Designing a minibinder against a DUF2487 family protein from Bacillaceae

Target sequence: MRWSTEDIPSFVKERQYVDTVLLPLLPVEFGDGIRQSAAMTEFITVMTAELEKQFRGRILLAPSYTYLAADEESRPSSEELNKWIESMKKEKLKHIILLTADSSWKKAEHDLDAFLIWMPLVPLENLEASYKKQVISEQIKQLLPVIMDIWKKEGNS

Starting binder sequence: NIVREIIKTFFIILRLFTNETEEELRRKAPELMEALAEANGVDIDEYEEEFEQAIDDAVAYILRNQ

Predicted starting complex, target first:
């Protein structure tokens, strides 16, 4: 289910089958890190869109969690992100999956009330268009068993 | 940890270059590794041996399976 006026009516009708939120985490920089920030947005946006297609009927793809990341003081805390996760869990969305290429979240992983999936940034702008789709497909195949294991555990671990 | 994940991602992508000659793989593989390392903030020179070994292993694997 996408976060759109087209899909949300179906989510409301089929809510009992949609137990998982996919939340993209997107760092934003306007200075020296702007190119990497844009590359992360492109890569994670495509990855989460394709994951939603793969698991359509079970996954709600939420709007991205987008934050200033130029310095540590600008970054949201794990406590701030957990407010979003809490809101989702109150609505009986059992599995919360965070997907990012921002490695700064790895040090906070144990404080997050969700499953963090970190993956290396693949700079899609460096790929020929003919290979881009194949690369995304192979990266999706690597994530499938990770997501399946989250569902086998029947909760956050 | 990040270096291992970069090497894994490198191999997954490089194996899509089917029907390439050894010369083409040897030219493209370092370029791909550099792009991945730079994108993830990893200094290639710090891990030169690991990346060179990964390139050699990947090229050998691909050529053997053509």

Every structure and outcome here reflects a computed view of the interface, not a laboratory measurement.

Q: The starting binder is the first template, meaning the best design so far. After G to N at position 41, is it predicted to attach better?

A: No, about as before, so the template stays. Binder G41, in a loop, has no steady target contact. N41 hydrogen bonds to target Q36, and binder E20 gains a hydrogen bond to target Y131, but these bring no clear benefit.

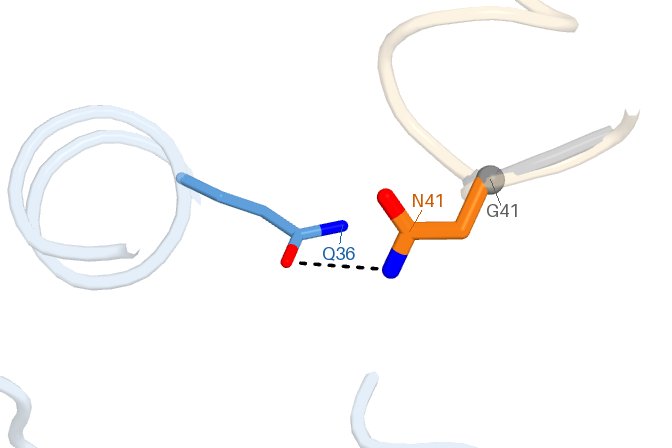
G to N at position 41 beside target Q36, with the old residue gray, the new one orange and the target blue. Each close-up shows one of several predicted models, with close polar atoms joined by dashes; some don't hold up in repeat predictions, and the text doesn't count them.

Q: Is weaker binding predicted with I to W at position 2, I to H at 12 and L to K at 36?

A: Yes, far weaker binding is predicted, and the design is dropped. In the template, binder I2 rests on target W118, I12 on target E138 and Q142, and L36 on target V122. The variant cannot be placed reliably. A charge beside nonpolar V122 could be costly, but no single substitution can be blamed.

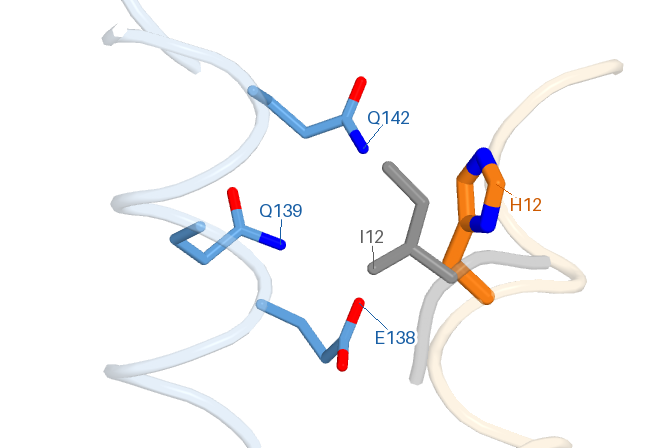
I to H at position 12, overlaid on the template's pose, with target E138, Q139 and Q142.

Q: Is a design with I to T at position 12 predicted to bind worse than the template?

A: No, it is predicted to bind better and becomes the template. On the first helix, binder T12 keeps isoleucine's contacts with target E138 and Q142 and adds a hydrogen bond to target Q139, although binder L16 loses touch with E138. A small hydroxyl-bearing side chain probably suits this polar patch.

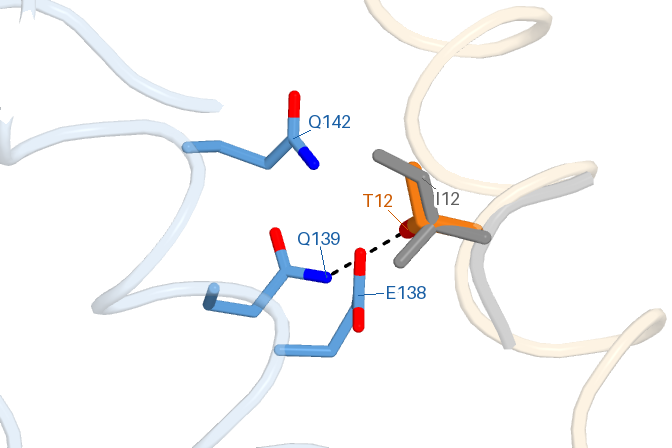
I to T at position 12, with target E138, Q139 and Q142.

Q: Were the binder to carry T to F at position 9, how would it fare?

A: Likely far worse than the template, so T9 stays. This first-helix threonine only grazes target P120, V122 and Q139, and with phenylalanine the prediction finds no dependable binding arrangement. The light contact may mark a tight space with no room for a ring.

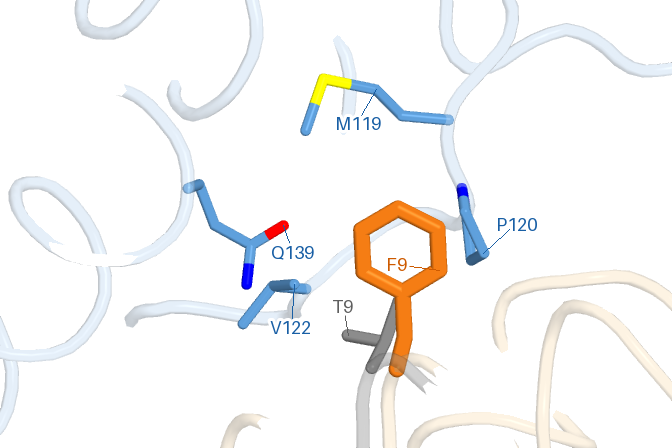
T to F at position 9, with target M119, P120, V122 and Q139.

Q: Is A to L at position 39 worth pursuing for binding?

A: No, predicted binding is far worse, and alanine stays. On the binder's second helix, either residue lies against target L121 and P123 and makes a backbone hydrogen bond to target Q36. The neighbours change, however: binder L36 leaves target V122, and both it and binder A35 settle against target P123. The larger side chain may shift how the helix sits.

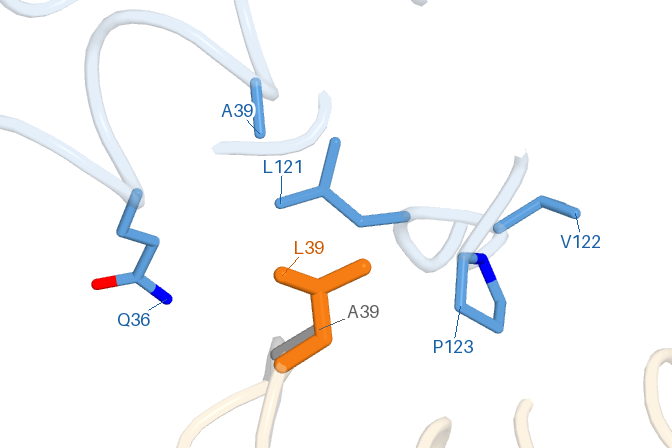
A to L at binder position 39, with target Q36, L121, V122 and P123.

Q: After T to I at position 12, E to Q at 52 and Y to D at 61, is the binder expected to attach better?

A: No, about as before, and the template is kept. Binder I12 still touches target E138 and Q142 but lacks the hydrogen bond to Q139, and binder R15 loses its salt bridge to E138. Positions 52 and 61, on the third helix, make no steady contact before or after. The contacts do not explain why undoing the earlier gain costs so little here.

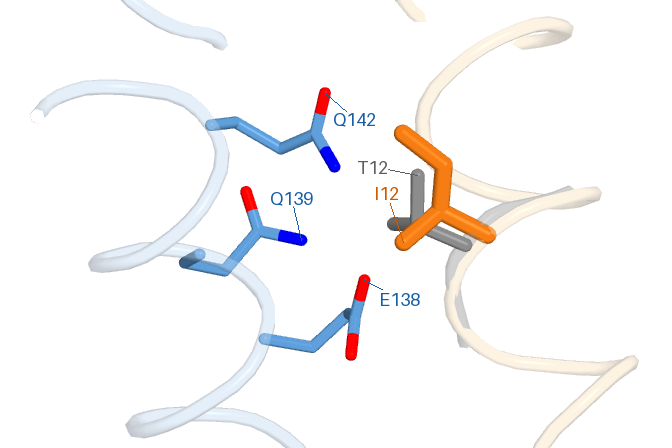
T to I at position 12, with target E138, Q139 and Q142.

Q: Is weaker binding expected with T to Y at position 9?

A: Yes, much weaker binding is expected, so threonine remains. Where binder T9 brushes target P120, V122 and Q139, tyrosine leaves the complex without a trustworthy arrangement. Its hydroxyl does not rescue the ring, which suggests that bulk is the problem for both aromatic residues.

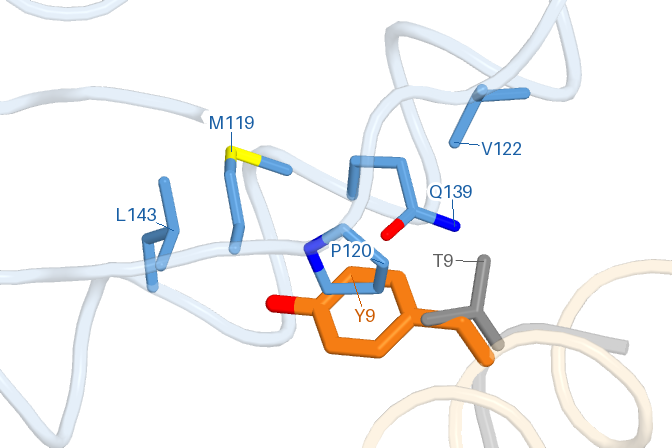
T to Y at position 9, with target M119, P120, V122, Q139 and L143.

Q: Is a design with T to H at position 12, I to V at 13 and R to Y at 15 worse than the template?

A: Yes, it is predicted to bind worse and is set aside. Binder H12 still meets target E138 and Q142, but hydrogen bonds to Q142 instead of Q139. The shorter V13 keeps target V135 and loses V122, while Y15 gives up the salt bridge to target E138. Thinner nonpolar packing and lost charge pairing may both contribute.

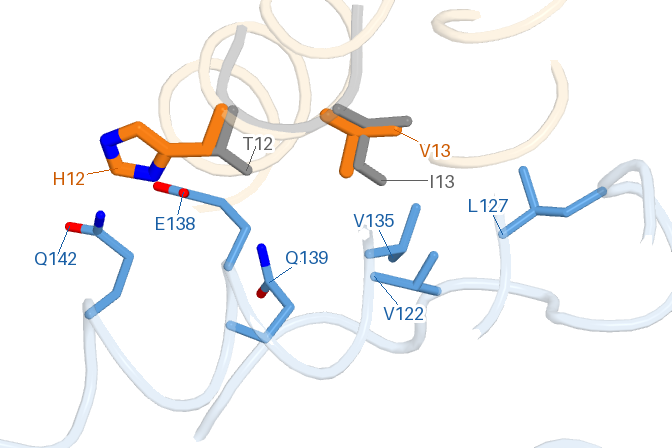
T to H at position 12 and I to V at 13, with target V122, V135, E138, Q139 and Q142.

Q: How would the binder fare with I to V at position 2, E to F at 5 and R to K at 15?

A: Likely worse, so none is kept. Binder V2 still touches target W118, and F5 lies against target W118 and P120 as glutamate does. K15 retains a positive charge but not arginine's salt bridge to target E138. That loss may matter, though an earlier design loses the bridge without a clear penalty.

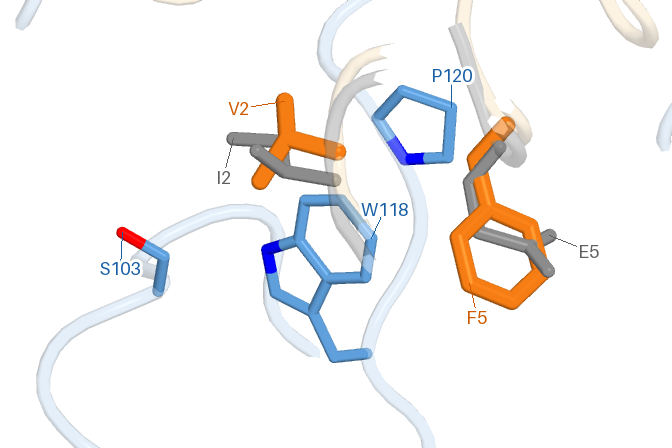
E to F at position 5 and I to V at 2, with target S103, W118 and P120.

Q: Is A to M at position 35 worth pursuing for binding?

A: Yes, it is predicted to bind better and becomes the template. Binder A35, on the second helix, scarcely reaches target P123 and N126, whereas methionine packs against both. Its long, flexible side chain seems to fill space that alanine leaves open.

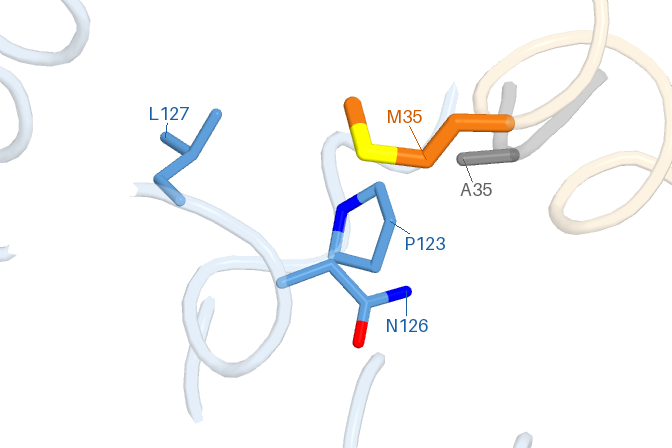
A to M at position 35, with target P123, N126 and L127.

Q: After F to Y at position 17, E to L at 20 and E to Q at 52, is the binder predicted to attach better?

A: Yes, better attachment is predicted, and all three enter the template. Binder Y17, in a loop, preserves phenylalanine's contact with target Y131 and adds packing and a hydrogen bond to target E128. Binder K28 also gains a salt bridge to E128. Positions 20 and 52 have no steady contact either way, though removing their negative charges might ease the approach to target glutamates. The gain belongs to the set.

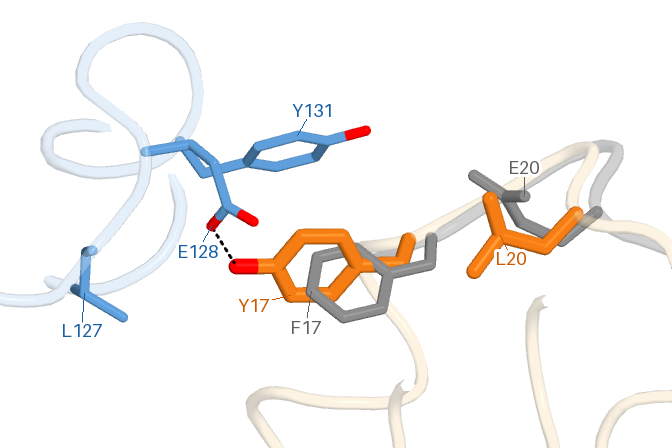
F to Y at position 17 and E to L at 20, with target L127, E128 and Y131.

Q: Is weaker binding expected with E to D at position 5?

A: No, comparable binding is expected, and the template keeps E5. Both acidic side chains rest against target W118 and P120, so glutamate's extra length appears unnecessary.

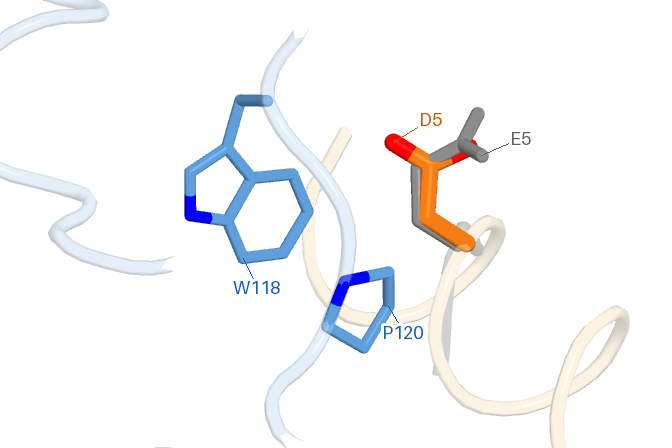
E to D at position 5, with target W118 and P120.

Q: Is a design with L to V at position 36, A to L at 39 and N to D at 40 worse than the template?

A: Yes, it is predicted to be far worse and is discarded. In the template, binder L36 touches target V122, A39 touches target L121 and P123, and N40 lies on target P120 and L121, hydrogen bonding to the L121 backbone. The variant has no reliable placement. Leucine at 39, already harmful alone, may be enough to explain this; aspartate also lacks asparagine's hydrogen bond donor.

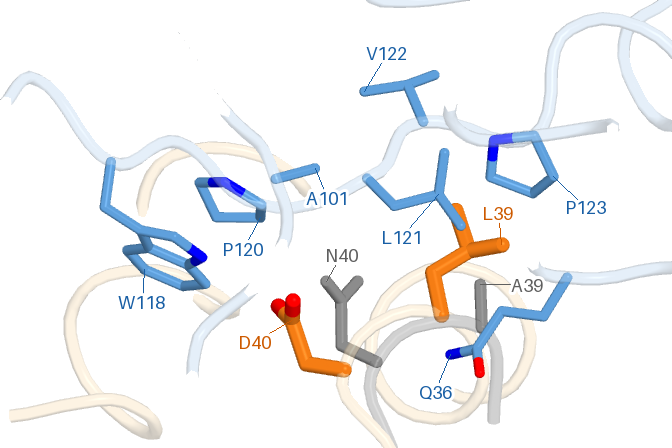
A to L at position 39 and N to D at 40, overlaid on the template's pose, with target Q36 and P120 to P123.

Q: Were the binder to carry L to V at position 16, how would it fare?

A: Likely on par with the template, which keeps leucine. Binder L16, late in the first helix, contacts target Q134 and V135. Valine touches these plus target Y131 and E138, so having more neighbours need not improve predicted binding.

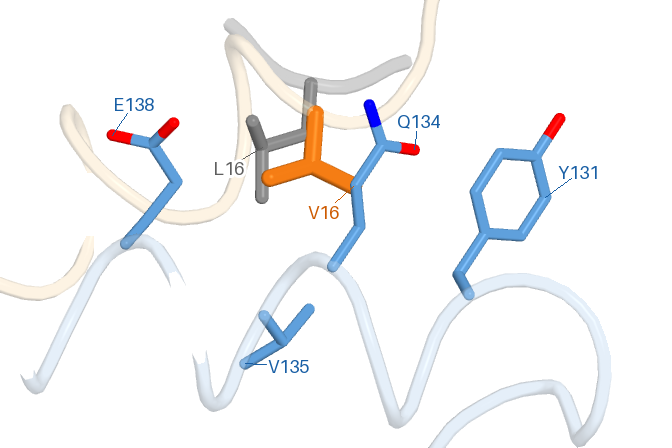
L to V at position 16, with target Y131, Q134, V135 and E138.

Q: Is L to V at position 16, with R to A at 27 and G to N at 41, worth pursuing?

A: Not for binding, which is predicted to be unchanged, so the template stands. Binder V16 again adds target Y131 and E138. Position 27, on the second helix, has no steady contact either way, and N41 only skims target Q36, as glycine does. Binder E31 comes near the like-charged target E128, without an evident net cost.

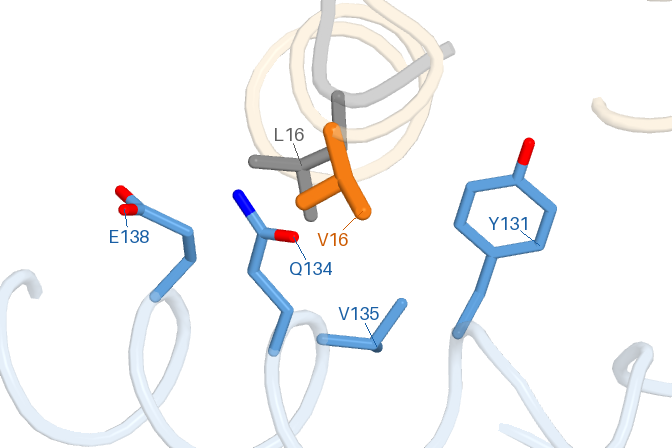
L to V at position 16, beside target Y131, Q134, V135 and E138.

Q: After E to D at position 5, F to H at 11 and L to V at 16, is the binder expected to attach better?

A: No, about as before, and none is carried forward. Binder D5 keeps target W118 and P120 and adds a salt bridge to target K106, while V16 adds target Y131. Neither residue at position 11 steadily engages the target. The new bridge may barely repay the cost of drawing its charges away from water.

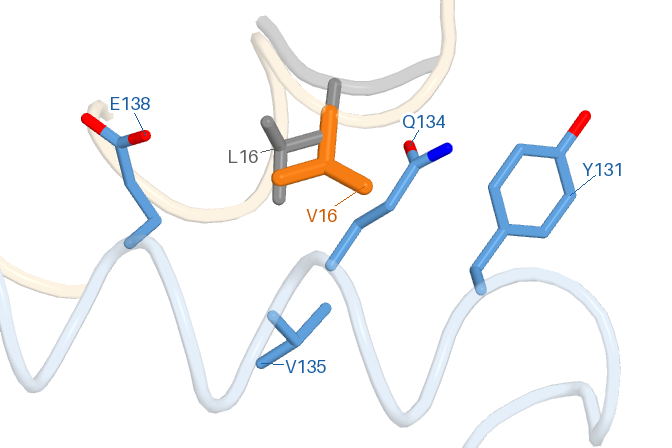
L to V at position 16, among target Y131, Q134, V135 and E138.

Q: Is weaker binding predicted for G to N at position 41 alone in the current template?

A: No, similar binding is predicted, and glycine stays. A glancing contact with target Q36 becomes a hydrogen bond, again without clear benefit, perhaps because water serves these polar groups equally well.

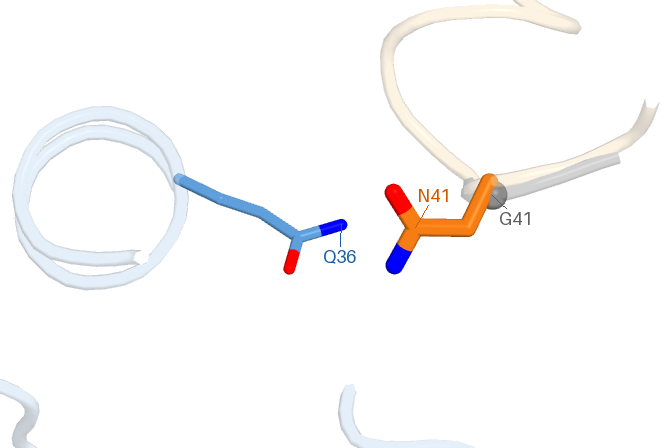
G to N at position 41, with target Q36.

Q: Is a design with R to H at position 15, A to D at 39 and N to M at 40 worse than the template?

A: Yes, its predicted binding is far worse, and it is not adopted. No convincing complex emerges, so only the old contacts offer clues. Histidine is a poor replacement for arginine opposite target E138, aspartate would put a charge against target L121 and P123, and methionine cannot copy asparagine's hydrogen bond to the L121 backbone. Any of these could contribute.

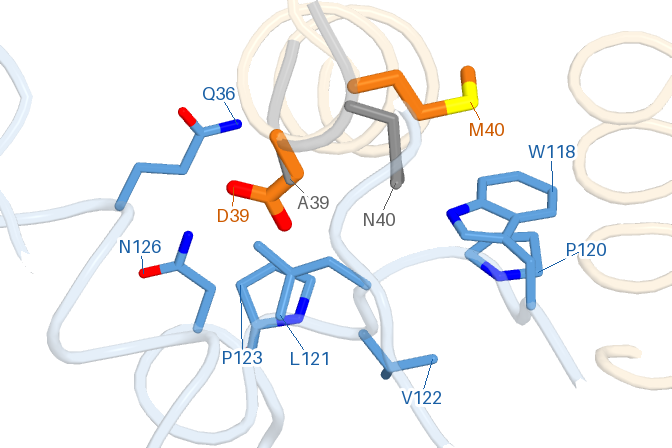
A to D at position 39 and N to M at 40, overlaid on the template's pose, with target Q36 and P120 to P123.

Q: How would the binder fare with E to D at position 46?

A: Likely level with the template, which is retained. This third-helix position has no steady target contact with either residue, and its charge is preserved.

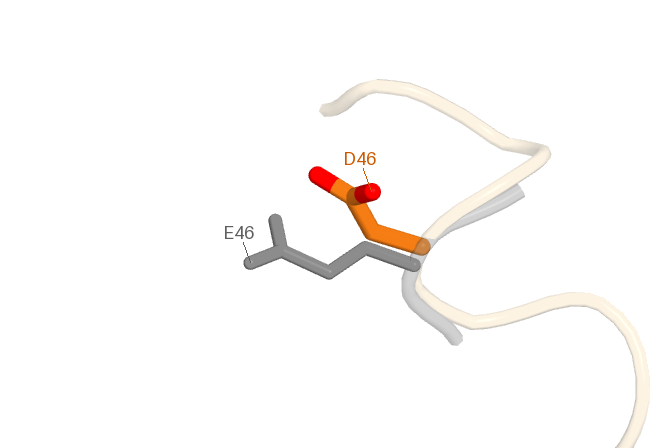
E to D at position 46, with no target residue near enough to draw.

The best design overall is predicted to bind far better than the start, with a confidently modelled interface. It carries I to T at position 12, F to Y at 17, E to L at 20, A to M at 35 and E to Q at 52.

Final sequence: NIVREIIKTFFTILRLYTNLTEEELRRKAPELMEMLAEANGVDIDEYEEEFQQAIDDAVAYILRNQ

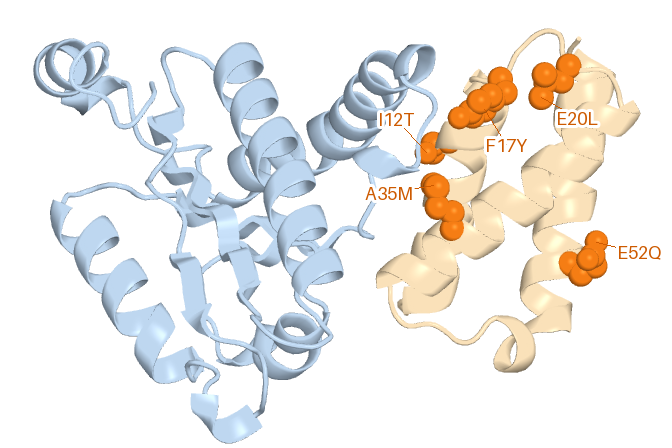
The final complex, with the target pale blue, the binder pale orange and side chains that differ from the start as orange spheres.

The predictions favor a largely nonpolar face along target W118 to P123 and V135, supplied by binder I2, I6, I13, L16, L36 and A39. A long side chain, methionine, at position 35 extends it across target P123, N126 and L127. Around this face, they favor well-placed polar groups: binder T12 for target Q139, and binder Y17 and K28 for target E128, although Y17 is tested only alongside L20 and Q52. Binder N40, bonded to the target L121 backbone, and R15, paired with target E138, seem worth keeping, but neither is changed alone.

The predictions tolerate aspartate at binder position 5, valine at 16 and asparagine at 41 without rewarding them. They most clearly disfavor aromatic rings at 9 and leucine at 39, where small side chains appear to fit best, and they also count against combined substitutions that disturb binder I13, L36 or N40.